# Antibody Fv mutants against elongation factor P

The target is elongation factor P from Deinococcus deserti: MISVTELRNGTKVEMDGGLWECLDYSHLKMGRGGAKVVTKFRNMETGSIVDRTFNSGEKLQDIYVEGKKMQYLYKDGADFMFMDMDTFEQVILPPSLVGDAAKFMKENTEVEVAMYGEKALTITLPNQVILKIVETDPGVRGDTVSGGTKPAKLETGAVVQVPLFVEQDTNVKVDTRTGQYLSRA

Starting Fv, with VH and VL each numbered sequentially: VH: QVQLVQSGAEVKKPGASVKVSCKASGYTFTDDDINWMRQAPGQGLEWMGWIDPENGETTYADKFQGRVTFTLDTSISTAYMELSRLRSDDTAVYYCARENKKSSPPAFDKWGQGTLVTVSS VL: DVVMTQSPLSLPVTLGQPASISCRSSQSLQKNPSFTFLHWYLQKPGQSPQLLIYLASRRFWGVPDRFSGSGSGTDFTLKISRVEAEDVGVYYCMQESEAPFTFGQGTKLEIK

Computed backbone of the complex, before any changes:
């Protein structure tokens, strides 16, 4: 339990039947009757964002969310199989949790999974990954400084825009947060 | 639907007291704060303070400290404002308003219909 | 106390034309990056105030999209893109950043 006056950005709580992360807060001074804390929370399970206002005497149940390192093994039907890198136990994560991360996640990719007890809440890829282009149009040879680009299909199935000189079977570095080509690897 | 229904108009002599009621319906009374405002004839709005129906905590604007008291009867979802030692410049329409704290917005999203208090000798 | 100053105090407008109301605070109403504690209310003739805009720019439920709020820090604006007859009344800005909560003087909007 924590006082609402102890909320900070990143504080995680259980309230209103859900798991929430504080994104922002403001303390408003009141006269002699107390203070208010106006907050913005994100639901850690649904991603929804709400505002909440508390009087300074209120308390919330703080929670512990553990980051676990896991390695992606393979896809089994719709489910994604991972290995916990501390225990070496295999863990199934549903497609709803993996979401768009699958676009940049090849076998043996290490990820961080946010855990509340045994419940997985979110998955985070490394900021950059190296992926092979499996399909793209033949490149235009030559040095061009203009930003001409073409679509390229990665080994994961995702499509990214690459410079015209980049060829099929090239390993490329991709930013997993933006989905953008960074360089040849 | 959310409603705040206030008591009827009152005429008072200087030095007397007045107690205005504000009955809430359509929401859980203890979830949200009740703020009190007044508006003198032909003038703007003035905040008087608020009360938290969950625990009875109050905040009064300094101008009214010592003359105003906010109270509750949670069994009938009603808030009260009592103003004592009335003066002629206390003649105004008095409003209660809900400040939603468990959902957006934090502003005063529902107001009572107002209660005219006239102070005359 | 935070002083709230509105202009104009009287605003005659031709039906169907835009209107703009200014509100200035004596100190910043933005206490953190997410929240600016400035609200707008309309008091129609013979009625109690009703909430239009909260937190400077957020339109309250049921308010027509011809109303918009903007501004940060100390300078705020309420705009009506096309004034309708039902928009007649007195508009108040209010700060909720610091007690006592204070209102602007009001801007009376009339159809001319």
């Amino acid at each position: 339990m924590i006082s609402v006056t102890e909320l900070r950005n990143g504080t995680k709580v259980e309230m209103d039947g859900g798991l929430w992360e504080c994104l922002d807060y403001s303390h408003l001074k009141m006269g002699r009757g107390g203070a208010k804390v106006v907050t913005k929370f994100r639901n850690m399970e649904t991603g929804s964002i709400v505002d909440r206002t508390f009087n300074s005497g209120e308390k919330l149940q703080d929670i512990y969310v553990e980051g676990k390192k896991m390695q992606y093994l393979y896809k089994d039907g719709a489910d994604f199989m991972f290995m916990d890198m501390d225990t070496f136990e295999q863990v199934i994560l549903p497609p709803s949790l993996v979401g768009d991360a699958a676009k940049f996640m090849k076998e043996n990719t290490e990820v961080e999974v946010a855990m509340y007890g045994e419940k997985a809440l979110t998955i985070t890829l490394p900021n950059q990954v190296i992926l092979k282009i499996v399909e793209t149009d033949p490149g235009v040879r030559g040095d061009t400084v203009s930003g001409g680009t073409k679509p390229a299909k990665l080994e994961t199935g995702a499509v990214v825009q690459v410079p015209l000189f980049v060829e099929q079977d090239t390993n490329v570095k991709v930013d997993t947060r933006t989905g953008q080509y960074l360089s040849r690897a | 639907q959310v409603q705040l229904v206030q008591s009827g108009a009152e005429v008072k002599k200087p030095g007397a007291s007045v107690k205005v009621s504000c009955k809430a319906s359509g929401y859980t009374f203890t979830d949200d704060d009740i703020n009190w405002m007044r508006q003198a004839p032909g003038q703007g709005l003035e905040w008087m303070g608020w009360i938290d129906p969950e625990n009875g905590e109050t905040t009064y604007a300094d101008k009214f400290q010592g003359r105003v008291t906010f109270t509750l009867d949670t069994s009938i979802s009603t808030a009260y404002m009592e103003l004592s030692r009335l003066r002629s410049d206390d003649t105004a329409v008095y409003y209660c308003a809900r400040e939603n704290k468990k959902s957006s917005p934090p502003a005063f999203d529902k107001w009572g219909q107002g209660t005219l208090v006239t102070v005359s000798s | 106390d935070v002083v709230m100053t509105q202009s104009p105090l009287s605003l005659p407008v031709t039906l169907g034309q835009p209107a703009s109301i200014s509100c200035r605070s004596s100190q910043s109403l933005q206490k953190n990056p997410s929240f600016t504690f400035l609200h707008w209310y309309l008091q129609k003739p013979g009625q109690s105030p009703q909430l239009l805009i909260y937190l400077a720019s957020r339109r309250f439920w049921g308010v027509p999209d011809r109303f918009s709020g903007s501004g940060s820090g100390t300078d705020f604006t309420l705009k009506i893109s096309r004034v309708e007859a039902e928009d007649v009344g007195v508009y108040y800005c209010m700060q909720e950043s610091e007690a006592p909560f204070t209102f602007g003087q009001g801007t009376k909007l009339e159809i001319k």

Nothing here is measured at the bench: all structures and effects on binding are computed predictions.

## CDR-L1 and the target strand around Y25

The VL N32S mutant is predicted to bind better than the start. Asparagine lies against target D24 and hydrogen-bonds to it and to the Y25 backbone. Serine keeps a bond to D24 and trades Y25 for S26, so a short hydroxyl side chain seems to fit this polar patch well. This mutant becomes the running best.

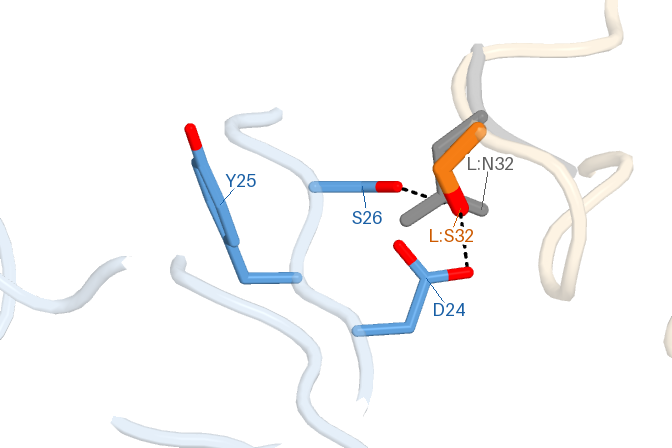
VL N32S, with the old side chain in gray, the new one in orange, and target D24, Y25 and S26 in blue. Each close-up shows one of several predicted models, with close polar atoms joined by dashes; the text counts only contacts that most of the models share.

## The loops facing target V38 and D51 to N55

Adding VH P106M leaves the modelled interaction about as strong as before. The CDR-H3 proline only grazes target T53, whereas methionine spreads across V38, D51, R52 and T53. The extra packing brings no evident benefit, and the change is set aside.

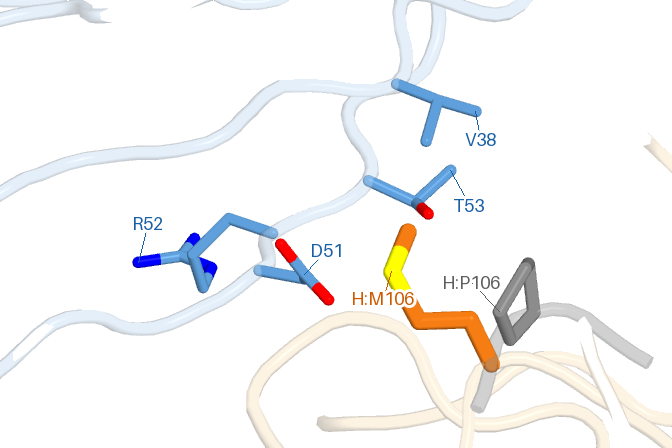
VH P106M beside target V38, D51, R52 and T53.

VH D52E, in CDR-H2, is predicted to bind about as well as the running best. Both acids hydrogen-bond to target N55, and the longer glutamate also rests against it. Either length apparently serves, and aspartate stays.

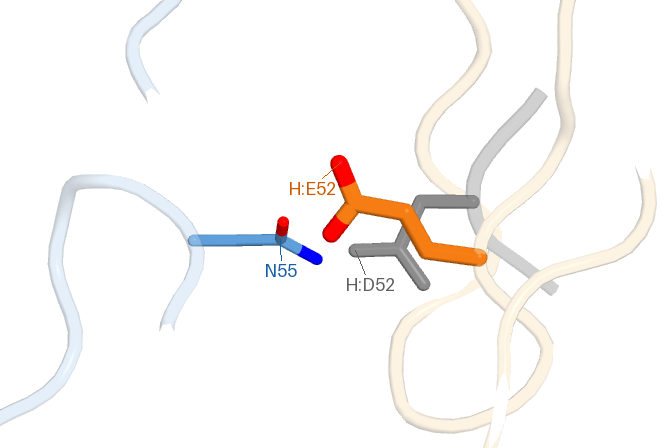
VH D52E beside target N55.

With VL F35H, predicted binding is essentially unchanged. This CDR-L1 phenylalanine covers target D24 to S26, V38 to K40, and D51. Histidine keeps the packing on V38 to K40 and hydrogen-bonds to D51, while VL S34 loses a bond to target K40. The new polar contact may offset the smaller footprint. Phenylalanine is retained.

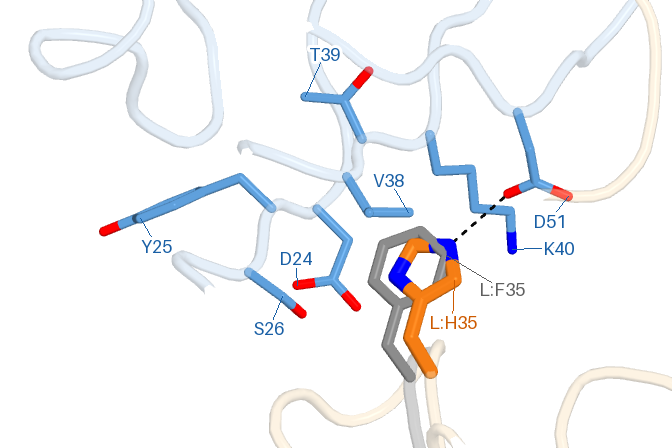
VL F35H with target D24 to S26, V38 to K40, and D51.

## CDR-H3 and CDR-L3

VH E99S makes a poorer predicted binder. Glutamate forms a salt bridge with target K36, whereas serine holds no lasting contact with the target. Nearby, VH N100 gains a hydrogen bond to target T53, but VH K101 stops packing against that residue. In this background, the lost charge pair or the altered loop contacts may account for the decline. The change is dropped.

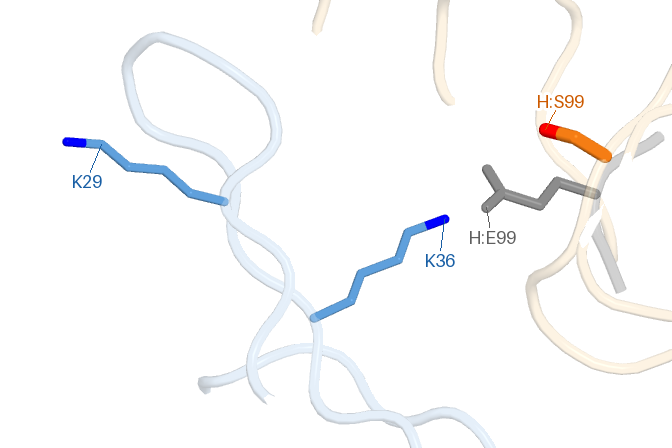
VH E99S near target K29 and K36.

With VL E96S, the modelled interaction gets stronger. Neither side chain does much directly: glutamate brushes target L28, and serine brushes L28 and M30. New packing appears elsewhere, with VH E99 against target K36, VH P106 against target V38, and VL K31 against target L28. A smaller, uncharged residue may let the surrounding loops settle closer. The running best now carries VL N32S and VL E96S.

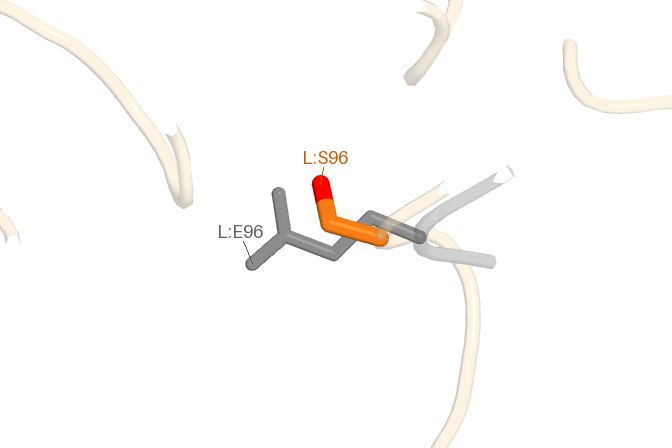
VL E96S, with no target residue near enough to be drawn.

VH S103R is neither a better nor a poorer predicted binder. Serine just reaches target D51, and arginine finds no stable partner, although its charge would complement that acid. The change is not kept.

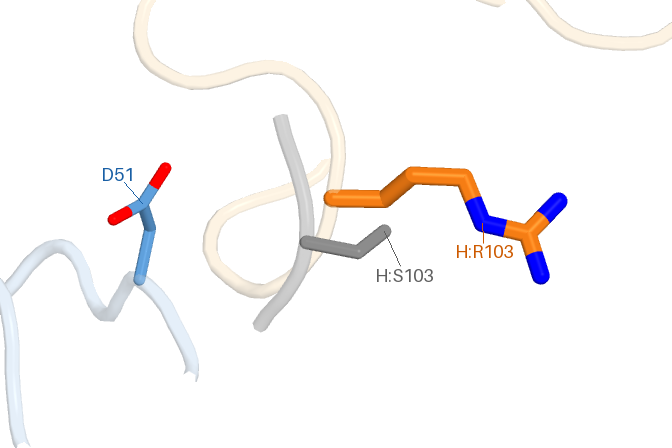
VH S103R near target D51.

The VL A99Q mutant is predicted to bind far worse. Alanine and glutamine both make a main-chain hydrogen bond with the backbone of target K29 and lie against M30, so the contacts do not explain the drop. Possibly a longer polar side chain is hard to accommodate where the backbones come so close. Alanine stays.

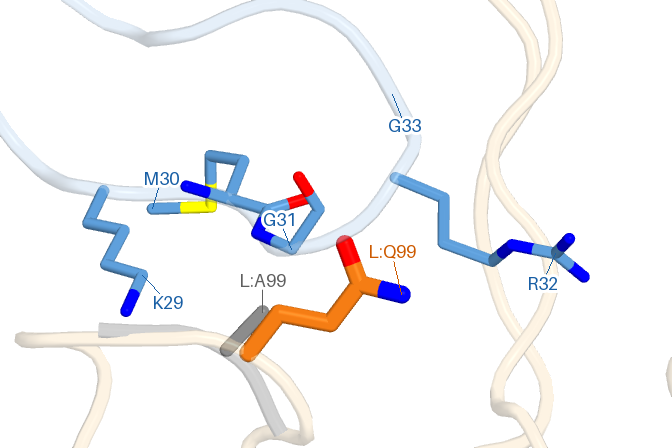
VL A99Q alongside target K29, M30, G31, R32 and G33.

The modelled interaction gets weaker with VH K101W. Lysine forms a salt bridge with target E58, rests on T53 and pairs with it backbone to backbone. Tryptophan still bonds to T53, but loses the salt bridge and extends its packing to L28, K29, K36 and V38. The Fv shifts: VH D33 loses its bond to target N55, and VH W50 comes away from target K36 and N55. The bulky ring probably gains its contacts at its neighbours' expense, and it is not carried forward.

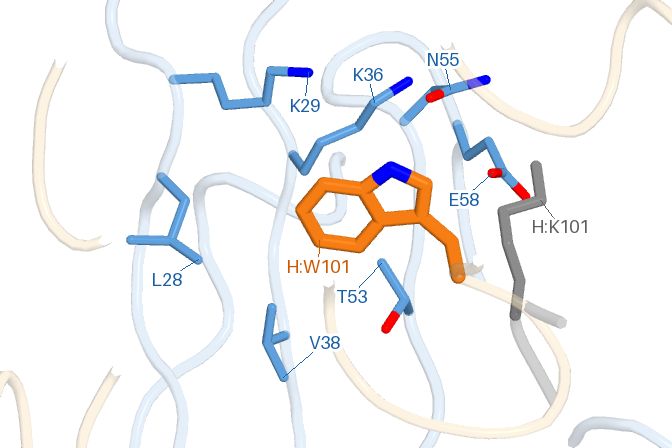
VH K101W among target L28, K29, K36, V38, T53, N55 and E58.

VH P106M, now made alongside VL E96S, gives a better predicted binder. Proline here meets only target V38, while methionine reaches L28, K36 and V38. Its flexible, nonpolar side chain plausibly suits the leucine, the valine and the hydrocarbon stem of the lysine. In the earlier mutant it lay toward target D51 to T53, and the backgrounds differ only by VL E96S, which suggests that the benefit depends on that change. VH P106M joins the running best.

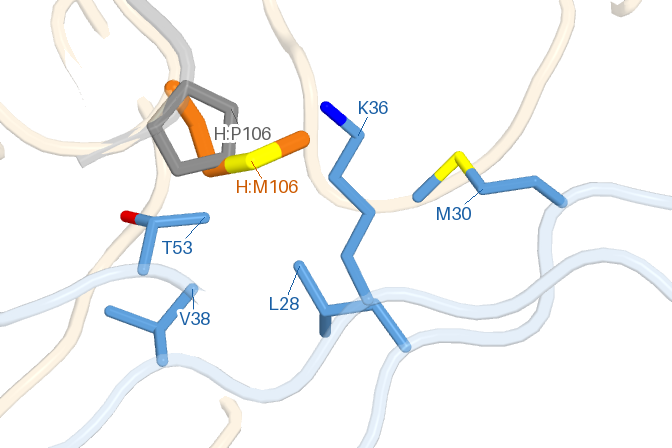
VH P106M with target L28, M30, K36, V38 and T53.

## Polar contacts around target D24, K29 and K36

VL S32Y is predicted to bind worse. Serine's hydrogen bonds to target D24 and S26 give way to a ring that lies on S26 and L28 and bonds to the H27 backbone. VL S34 also loses its backbone bond to target D24, and VL K31 and VL F37 lose packing. Tyrosine seems too large to preserve the fit of CDR-L1, so serine remains.

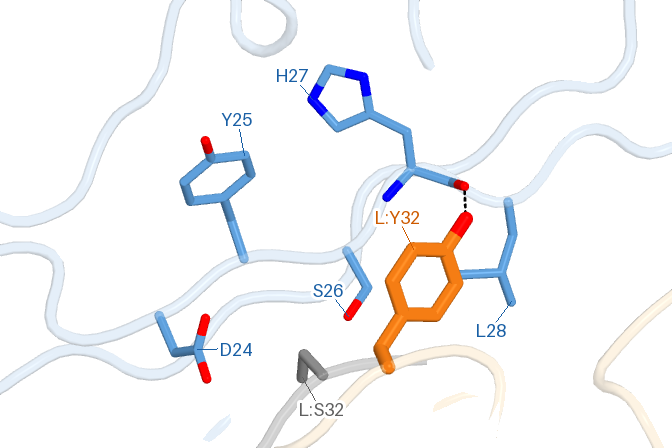
VL S32Y along target D24 to L28.

VH E99T has little effect on predicted binding. Threonine gives up both the salt bridge and the packing with target K36 and finds no stable replacement. VH K101 also loses its salt bridge to target E58, while VH T59 gains a bond to the backbone of target M30. The charge pair at VH 99 thus appears dispensable here. The contrast with serine could reflect either the side chain or the changes adopted since. Glutamate is kept.

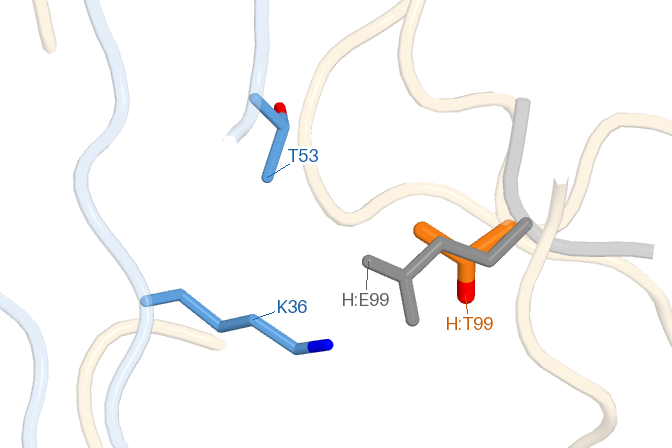
VH E99T near target K36 and T53.

VL E98D is an equally good predicted binder, or nearly so. Both acids only skim target K29 and M30, so shortening this CDR-L3 side chain probably disturbs little. The running best is unchanged.

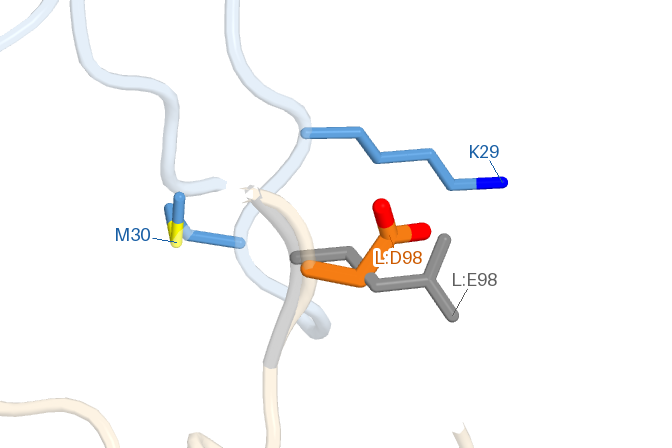
VL E98D near target K29 and M30.

## Acidic sites on the target

With VH K101H, the modelled interaction holds about level. Histidine preserves the backbone pairing and packing with target T53 but lacks the salt bridge to E58. This suggests that tryptophan's cost comes more from its bulk and the shifted pose than from the missing charge. Lysine stays.

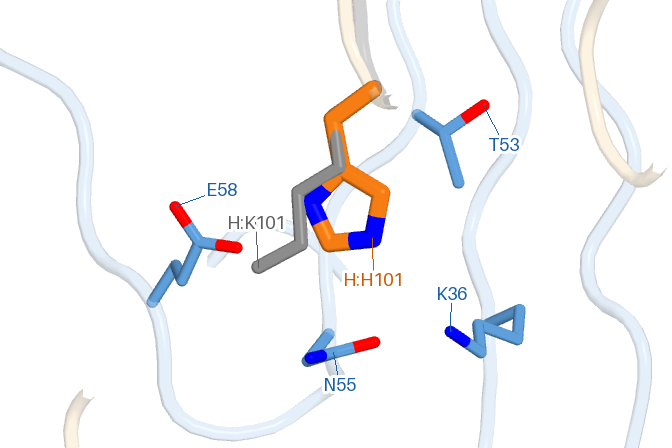
VH K101H with target K36, T53, N55 and E58.

VL S32E yields a poorer predicted binder. Glutamate rests against target S26, but loses serine's hydrogen bonds and places a negative charge next to D24. VL F35 also moves off target D51 and onto Y25 and S26. Repulsion and the lost bonds are the likely causes, and the change is discarded.

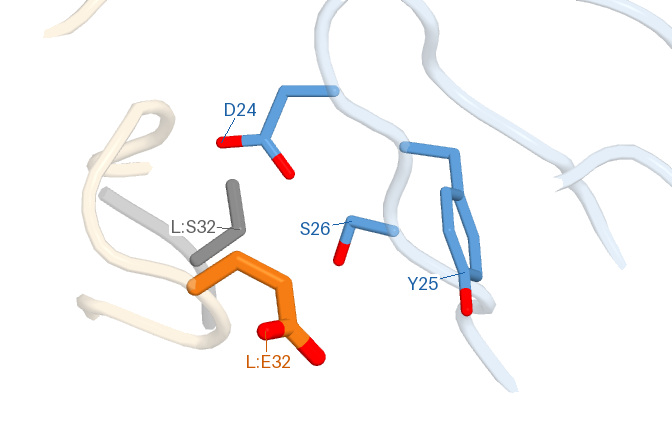
VL S32E beside target D24, Y25 and S26.

VH K102R is predicted to bind much like the running best. Both basic residues form a salt bridge with target D16 and lie against R52. Arginine also brings its positive charge close to target R52, with no clear net effect. Lysine is retained.

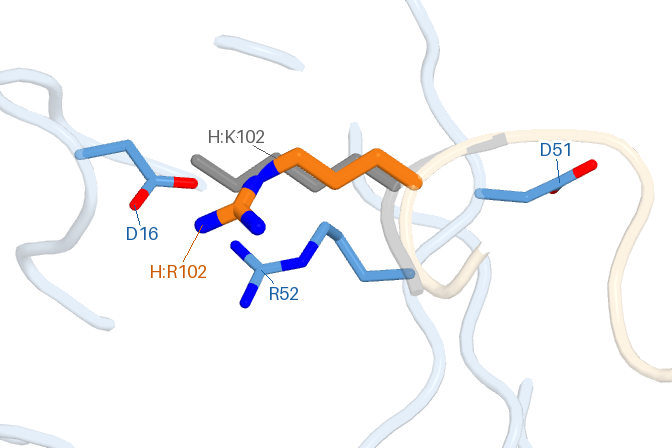
VH K102R with target D16, D51 and R52.

## The whole interface

The best design overall carries VL N32S, VL E96S and VH P106M. It is predicted to bind far better than the start, with moderate confidence in the modelled interface.

Its sequence: VH: QVQLVQSGAEVKKPGASVKVSCKASGYTFTDDDINWMRQAPGQGLEWMGWIDPENGETTYADKFQGRVTFTLDTSISTAYMELSRLRSDDTAVYYCARENKKSSPMAFDKWGQGTLVTVSS VL: DVVMTQSPLSLPVTLGQPASISCRSSQSLQKSPSFTFLHWYLQKPGQSPQLLIYLASRRFWGVPDRFSGSGSGTDFTLKISRVEAEDVGVYYCMQSSEAPFTFGQGTKLEIK

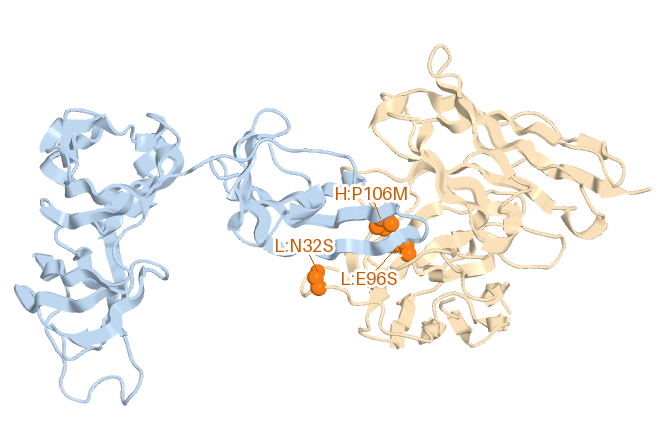
The final complex, with the target in pale blue, the Fv in pale orange, and the side chains that differ from the start as orange spheres.

Along target D24 to S26, the predictions favor small hydrogen-bonding side chains. Serine at VL 32 does better than asparagine, tyrosine or glutamate, and VL S34 also bonds to target D24. On the adjoining surface around target L28 and V38, they favor nonpolar packing from methionine at VH 106, when paired with a small, neutral serine at VL 96. The rings of VL F35 and VL F37 share this surface, and histidine can stand in for the former.

Across the heavy-chain side, VH D33 and VH E99 pair with target K36, VH D52 bonds to target N55, VH K101 holds target T53, and VH K102 meets target D16. Swaps that preserve charge at VH 52 and VH 102 make little difference, and the salt bridges of VH 99 and VH 101 do not appear essential in the final background.

The predictions argue against bulk or negative charge at VL 32, tryptophan at VH 101 and, in the background tested, serine at VH 99. Most strongly, they favor keeping the small alanine over glutamine at VL 99, beside target M30.